A proline at the start of a short helix is the landmark of this site, with serines, threonines and a tyrosine around it and basic side chains at the edges. The target is an HTH marR-type domain-containing protein, and the binder is a 69-residue, three-helix miniprotein.

Target: MCHDELMDKIDLILAQWRQARPDLDCASMAVIGRLGRLVSHLEKTLADNFARFGLKDGEFDVLATLRRAGDDGQLSPTELYTSLLLTSGAISKRLDRLEAAGWVLRQPHPDDRRAMRVQLTASGRALVDQALEAHLATQEAALAALAPEQRAQLAALLKQWLQGFPGETTG

Starting binder: NEKMEEMEQFMINMIEEDDDDDDFSESDFEFIFDILVDEFGGELDEEDFEELMELLYKFYLEKQQKKKQ

All structures here are modelled, and every verdict on binding is a prediction drawn from them, not a measurement. Each mutant is built on and compared with the incumbent, the best design so far. Swaps are always in the binder, and residues numbered above 69 always belong to the target.

## Mutant 1

The swaps are Asp28 to Ser, Phe31 to Ser and Ile35 to Trp, all on helix 2. Asp28 hydrogen-bonds to target Ser92 and salt-bridges Lys93, Phe31 nestles among Pro77, Ser88, Ile91, Ser92 and Leu95, and Ile35 rests on Pro77 and Tyr81. The predicted classification is strongly affinity-reducing. No reliable pose emerges. The lost charge, the lost ring and the bulky indole could each be responsible.

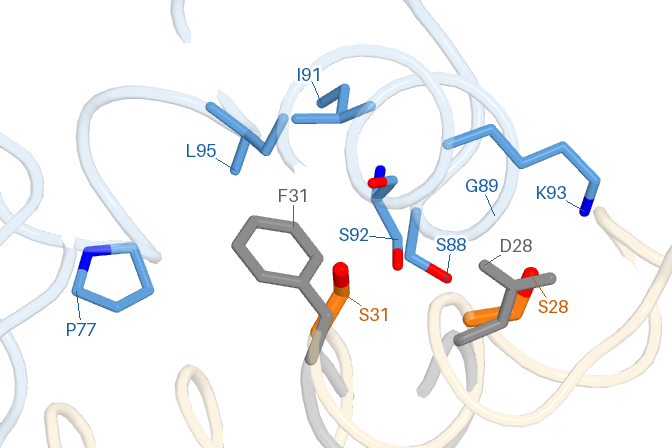
Phe31 to Ser and Asp28 to Ser, overlaid on the earlier pose near Pro77, Ser92 and Lys93, with old side chains gray, new ones orange and target residues blue. Throughout, dashed lines are the polar contacts of just the one model drawn; the text follows the consensus of the predictions, so the two can differ.

## Mutant 2

Next come Gln9 to Lys, Ile32 to Thr and Gln64 to Met. Neither glutamine keeps hold of the target, while Ile32 on helix 2 grazes Ser88. With these in place, predicted binding rises, and this becomes the incumbent.

Thr32 hydrogen-bonds to Ser88. Binder Phe24 and Ile35 gain packing on Gly89 and Ser88 respectively, while Asp23 loses its grip on Lys93. Pairing hydroxyl with hydroxyl is the likeliest benefit, although the two remote swaps may contribute.

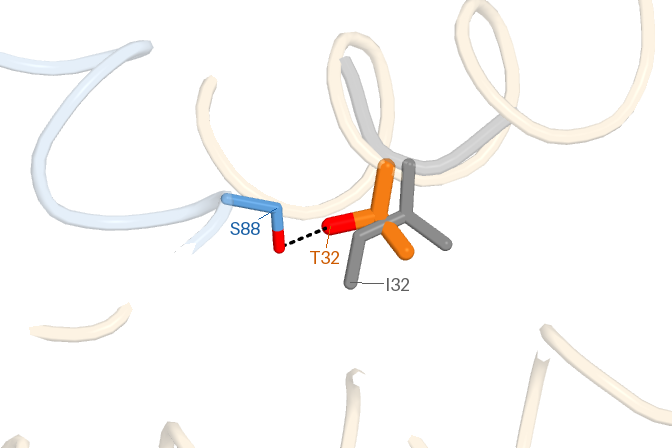
Ile32 to Thr beside target Ser88.

## Mutant 3

This one combines Glu17 to Phe, Asp18 to Glu and Glu39 to Asp. On helix 1, Glu17 hydrogen-bonds to target Tyr81, and Asp18 to Thr87, Ser88 and the Gly89 backbone. Glu39 only brushes Thr78. The modelled complex is likely far looser than the incumbent's. Its pose is uncertain, but Phe cannot replace a carboxylate's hydrogen bond, and Glu may overshoot Asp18's partners.

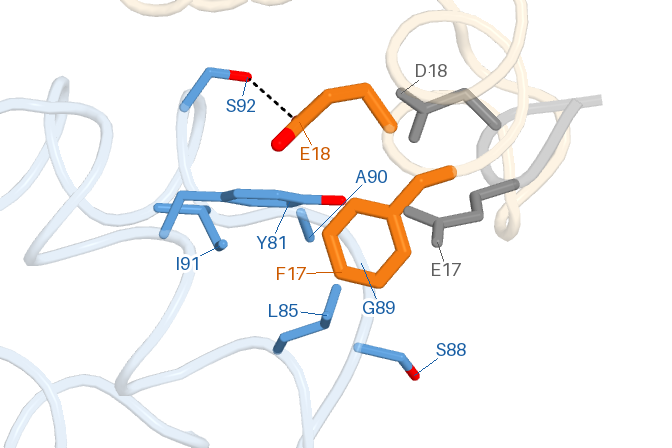
Asp18 to Glu and Glu17 to Phe near target Tyr81, Ser88 and Gly89.

## Mutant 4

Val37, which packs against target Arg114 from helix 2, goes to Thr. With this single change, predicted affinity falls. Thr37 hardly reaches the arginine, suggesting that a methyl suits that side chain's aliphatic stem better than a hydroxyl does.

Helix 1 contacts also shift. Binder Met14 gains Ser88, while Glu17 loses its hydrogen bond to Tyr81 and Asp18 those to Ser88 and Gly89.

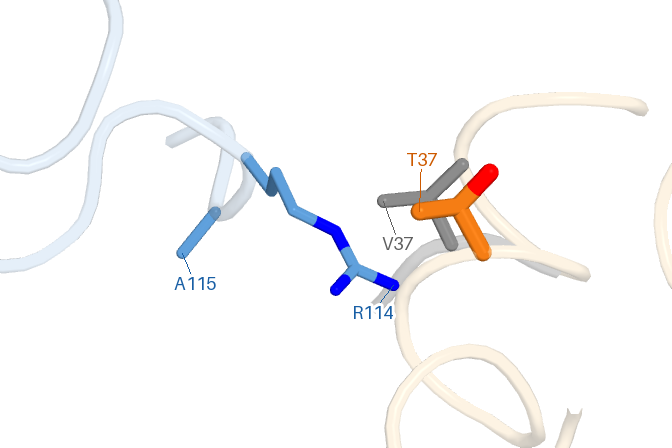
Val37 to Thr beside target Arg114 and Ala115.

## Mutant 5

Here we have Asp23 to Glu, Ser27 to Asn and Glu46 to Ile. Asp23 in the loop and Glu46 on helix 3 skim target Lys93 and Arg114 respectively. Ser27 hydrogen-bonds to Asp96 and, through its backbone, to Ser92. Predicted binding strength seems far lower than the incumbent's. There is no trustworthy pose to inspect, though Asn may fit poorly where the small serine sits.

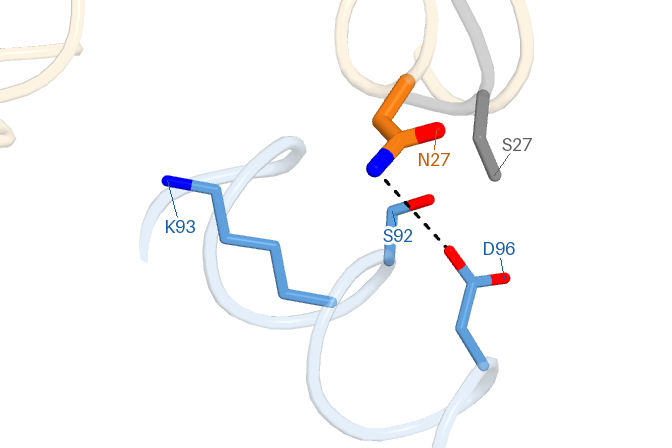
Ser27 to Asn near target Ser92, Lys93 and Asp96.

## Mutant 6

The only swap is Phe33 to Leu, at a helix 2 position with no lasting target contact. On this prediction, it would make binding weaker. Leu33 also stays clear of the target, yet helix 1 contacts shift as in mutant 4. Perhaps the ring supports the binder's own fold, but local contacts offer no explanation.

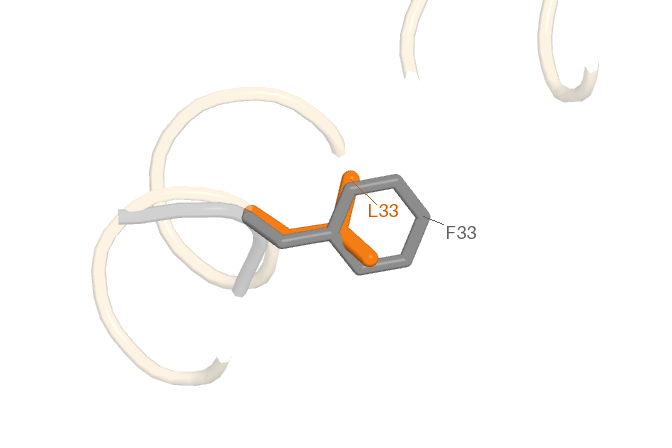
Phe33 to Leu, with no target residue close enough to draw.

## Mutant 7

Asp21 to Ala changes a loop residue that salt-bridges target Lys93. It is predicted to be affinity-reducing. Ala21 makes no stable contact, and the same helix 1 shift appears. The missing charge pair is the probable cause, which suggests that Lys93 benefits from an acid here even with binder Asp28 alongside.

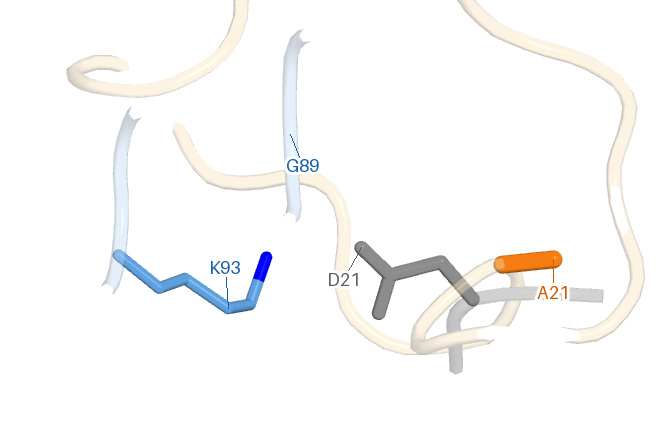
Asp21 to Ala near target Gly89 and Lys93.

## Mutant 8

The swaps are Asp28 to Ser, Phe31 to Leu and Glu46 to Leu. The old residues supply a salt bridge to target Lys93, packing between Pro77 and Leu95, and a glancing touch on Arg114. With these in place, predicted binding falls sharply, and the model cannot settle on a pose. Leu may underfill the ring's pocket, but Asp28 to Ser, shared with mutant 1, is equally suspect.

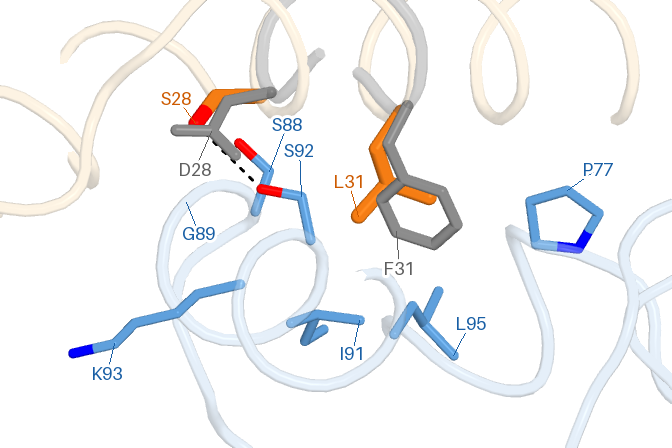
Phe31 to Leu and Asp28 to Ser near target Pro77, Ser92, Lys93 and Leu95.

## Mutant 9

Asp23 to Ser is paired with Ile35 to Lys. Asp23 has only a faint contact with target Lys93, whereas Ile35 lies against Pro77, Tyr81 and Ser88. The predicted complex is likely much looser than the incumbent's. No dependable pose results. I suspect the cost of putting a charge on a largely nonpolar patch, though the loop swap may matter too.

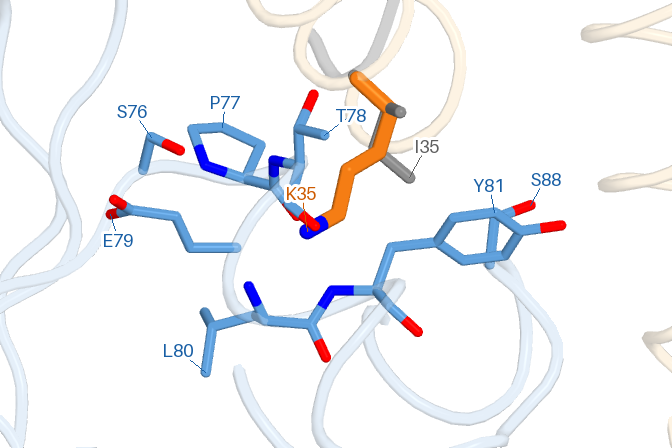
Ile35 to Lys, overlaid on the earlier pose near target Pro77, Thr78, Tyr81 and Ser88.

## Mutant 10

This mutant carries Phe31 to Trp and Glu46 to Asp. Phe31 occupies the pocket lined by target Pro77, Ile91 and Leu95, and Glu46 grazes Arg114. The modified binder's computed affinity falls.

Trp31 reaches further, to Leu80, Arg106 and Val118, and hydrogen-bonds to the Ser88 backbone. Asp46 still only grazes Arg114, and the helix 1 shift returns. The larger ring may earn its extra contacts by displacing the rest of the binder.

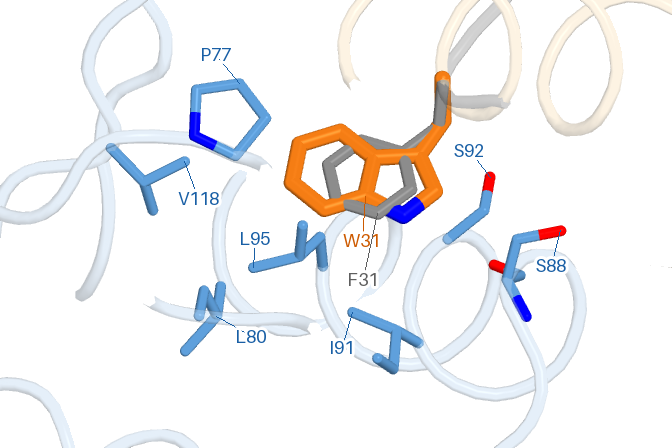
Phe31 to Trp among target Pro77, Leu80, Ser88, Ile91, Leu95 and Val118.

## Mutant 11

Phe31 to Tyr adds just a hydroxyl to the ring sitting among target Pro77, Ile91 and Leu95. Predicted binding seems far weaker than the incumbent's, with no credible pose. This swap stands alone, so the hydroxyl is implicated, presumably because the pocket offers it neither room nor a suitable partner.

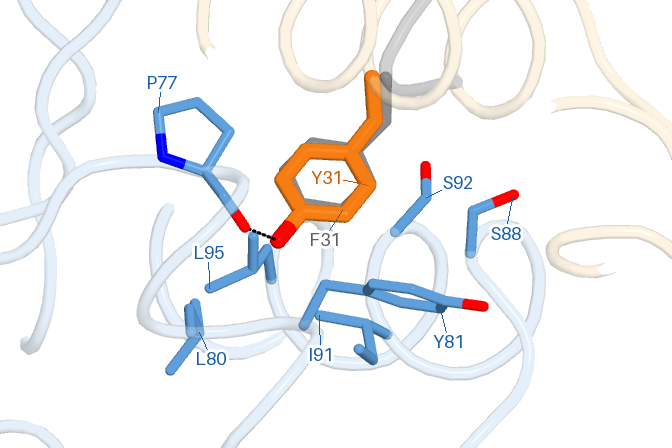
Phe31 to Tyr among target Pro77, Leu80, Ile91 and Leu95.

## Mutant 12

The pair here is Glu17 to Asp and Phe24 to Met. Glu17 hydrogen-bonds to target Tyr81 and leans on Thr87, while Phe24 in the loop covers Gly89. On this prediction, the swaps would make binding much weaker. The pose is unresolved. Asp may fall short of the tyrosine, or flexible Met may be a poor substitute for a flat ring.

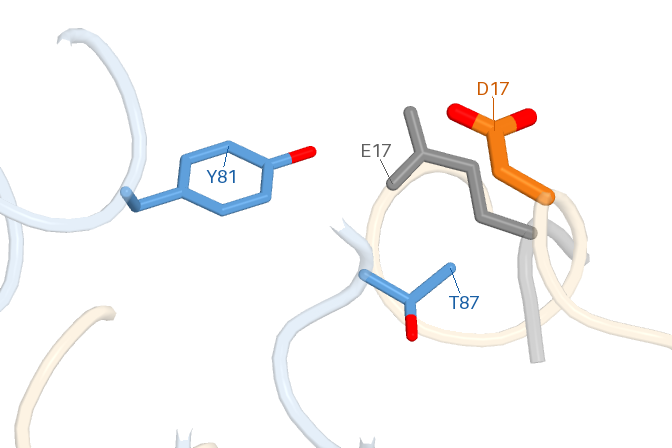
Glu17 to Asp near target Tyr81 and Thr87.

## Mutant 13

Now take Ile35 to Gly, Glu46 to Trp and Phe49 to Met. Ile35 packs against target Pro77, Tyr81 and Ser88. On helix 3, Glu46 brushes Arg114 and Phe49 lies against it. The set is predicted to be strongly affinity-reducing, and no firm pose is found. Glycine removes packing and tends to destabilize helices, but the changes beside Arg114 could also contribute.

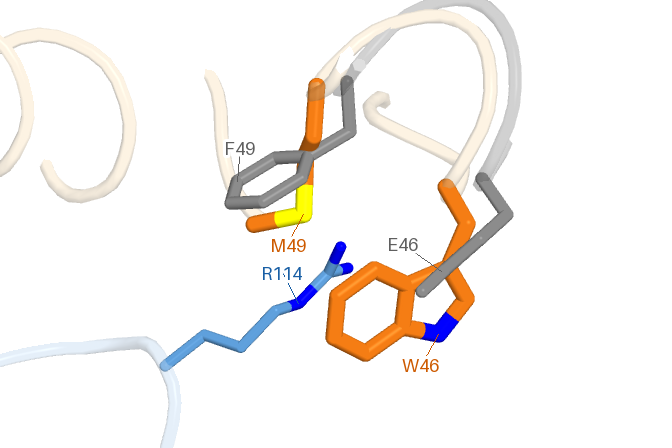
Glu46 to Trp and Phe49 to Met, overlaid on the earlier pose beside target Arg114.

## Mutant 14

Asp38 to Leu comes with Glu39 to Asp, both on helix 2. Asp38 hydrogen-bonds to target Ser76 and to both side chain and backbone of Thr78, which Glu39 merely skims. With these in place, predicted binding drops steeply, leaving no convincing pose. Asp38 appears to cap the start of the target helix, which Leu cannot do, although Glu39 to Asp also featured in mutant 3.

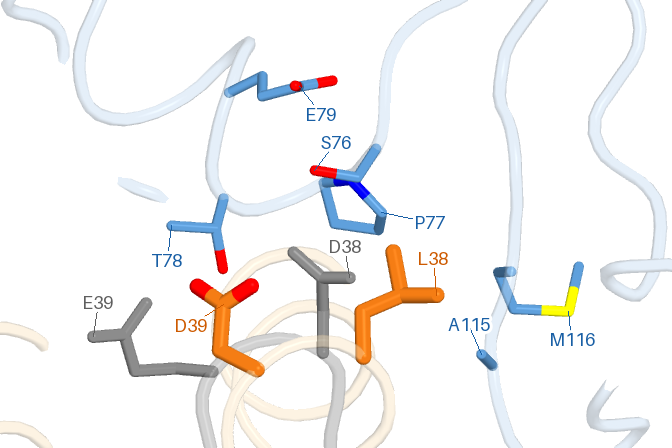
Asp38 to Leu and Glu39 to Asp, overlaid on the earlier pose near target Ser76, Pro77 and Thr78.

## Mutant 15

The swaps are Asp34 to Glu and Glu39 to Gln. Asp34 sits against target Pro77 and Met116, and Glu39 lightly touches Thr78. The modelled complex is likely looser than the incumbent's. Both new residues keep the same partners, so the contacts don't account for the drop.

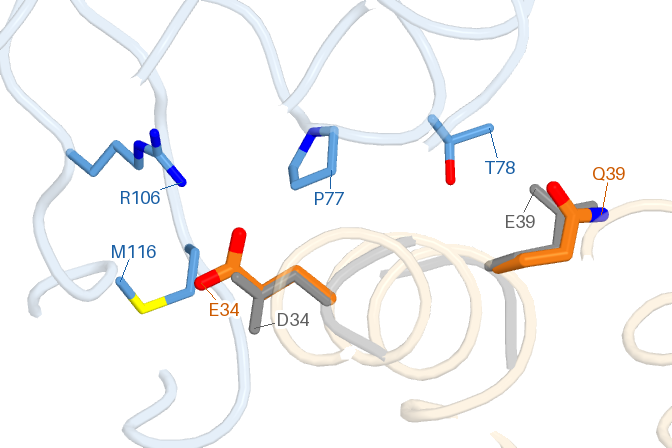
Asp34 to Glu and Glu39 to Gln near target Pro77, Thr78 and Met116.

## Mutant 16

Glu46 to Asp now appears alone, shortening the helix 3 acid that grazes target Arg114. Predicted affinity rises, making this the new incumbent.

Asp46 forms salt bridges with Arg113 and Arg114, and binder Asp23 regains its backbone hydrogen bond to Lys93. The shorter side chain apparently positions its charge better. This also points to Trp31 as the liability in mutant 10, where Asp46 made no such bridges.

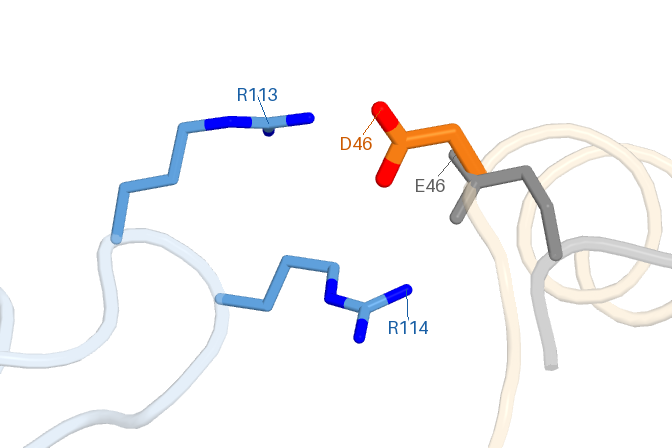
Glu46 to Asp beside target Arg113 and Arg114.

## Mutant 17

This one has Met14 to Leu, Asp23 to Glu and Ser27 to Arg. Met14 on helix 1 rests on target Tyr81, the Asp23 backbone bonds to Lys93, and Ser27 bonds to Ser92 and Asp96. Predicted binding strength seems far below the incumbent's.

Leu14 keeps Tyr81 and adds a backbone bond to Ser88, and Glu23 keeps Lys93. Arg27 salt-bridges Asp96 and Glu99 but approaches the like-charged Arg106. Meanwhile binder Asp21 loses Lys93 and Asp18 loses Gly89. The new bridges may not repay that disruption, though Glu23, shared with mutant 5, could also be at fault.

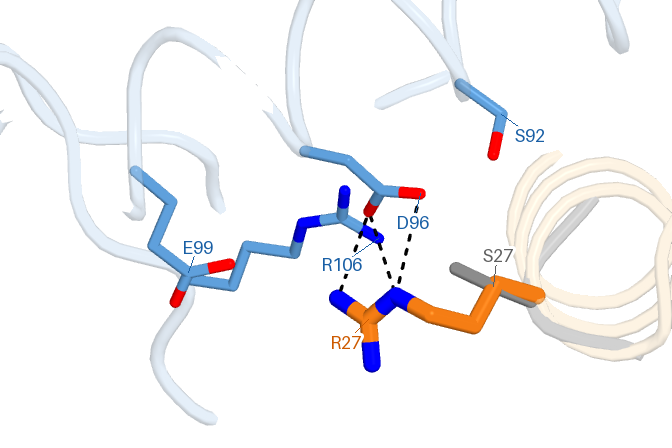
Ser27 to Arg near target Ser92, Asp96, Glu99 and Arg106.

## Mutant 18

Val37 to Asp and Phe49 to Asp replace two residues that pack against target Arg114. On this prediction, binding would be far weaker, and the pose is undetermined. Acids beside an arginine sound attractive, but these positions probably need nonpolar surface, consistent with mutant 4.

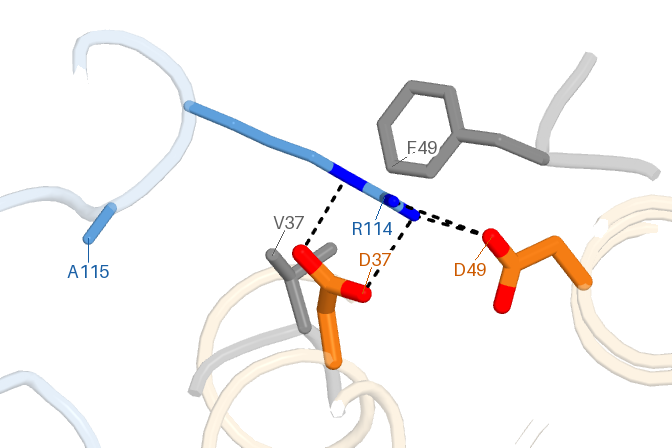
Val37 to Asp and Phe49 to Asp near target Arg114 and Ala115.

## Mutant 19

Met14 to Leu is combined with Asp34 to Ala. Met14 packs against target Tyr81, and Asp34 against Pro77 and Met116. The pair is predicted to be affinity-enhancing and takes over as the incumbent.

Both positions keep their partners, and binder Phe31 now also reaches Met116. Ala favors helices and takes a charge off a nonpolar patch, which would fit the result with Glu34 in mutant 15. Still, Leu14 may share the credit.

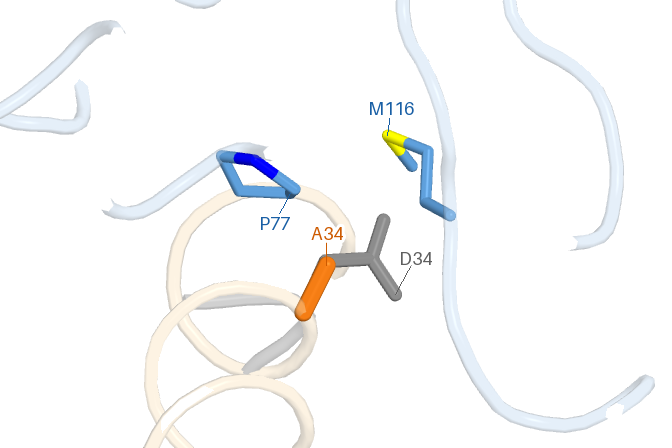
Asp34 to Ala beside target Pro77 and Met116.

## What the target wants

Mutant 19 is the best overall, with a confidently modelled interface and far stronger predicted binding than the start. It carries Lys9, Leu14, Thr32, Ala34, Asp46 and Met64.

Final binder: NEKMEEMEKFMINLIEEDDDDDDFSESDFEFTFAILVDEFGGELDDEDFEELMELLYKFYLEKMQKKKQ

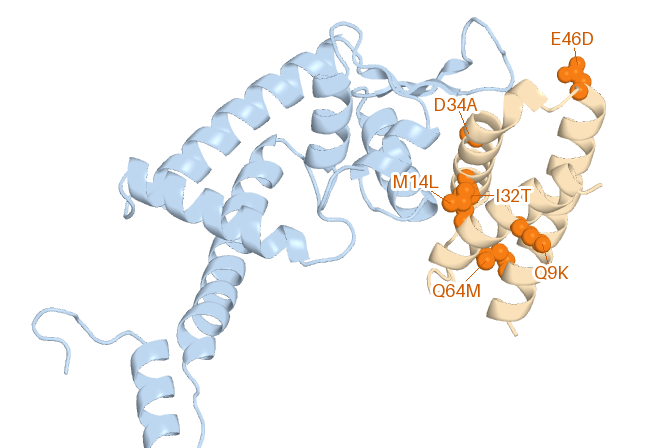
The final complex, with the target pale blue, the binder pale orange and side chains that differ from the start as orange spheres.

The predictions favor an interface centered on binder helix 2. Keep Phe31 in the pocket between target Pro77, Ile91 and Leu95, with Ile35 against Pro77 and Tyr81 and probably a small nonpolar residue at 34. Around that core, they favor short polar side chains: Ser27 for Asp96, Thr32 for Ser88, and Asp38 for Ser76 and Thr78. Helix 1 contributes Leu14 and Glu17 at Tyr81, and Asp18 at Thr87 and Gly89. Several of these preferences rest on combined swaps and remain tentative.

The target's basic residues differ in their needs. Lys93 pairs with the acids at binder positions 21 and 28, whereas Arg114 favors nonpolar packing from Val37 and Phe49 plus a short acid at 46.

The predictions argue against enlarging Phe31 or adding a hydroxyl to it, putting polar groups at 35, 37 or 49, and removing the acids at 21, 28 or 38. They also favor leaving Phe33 alone, even though it has no steady contact with the target.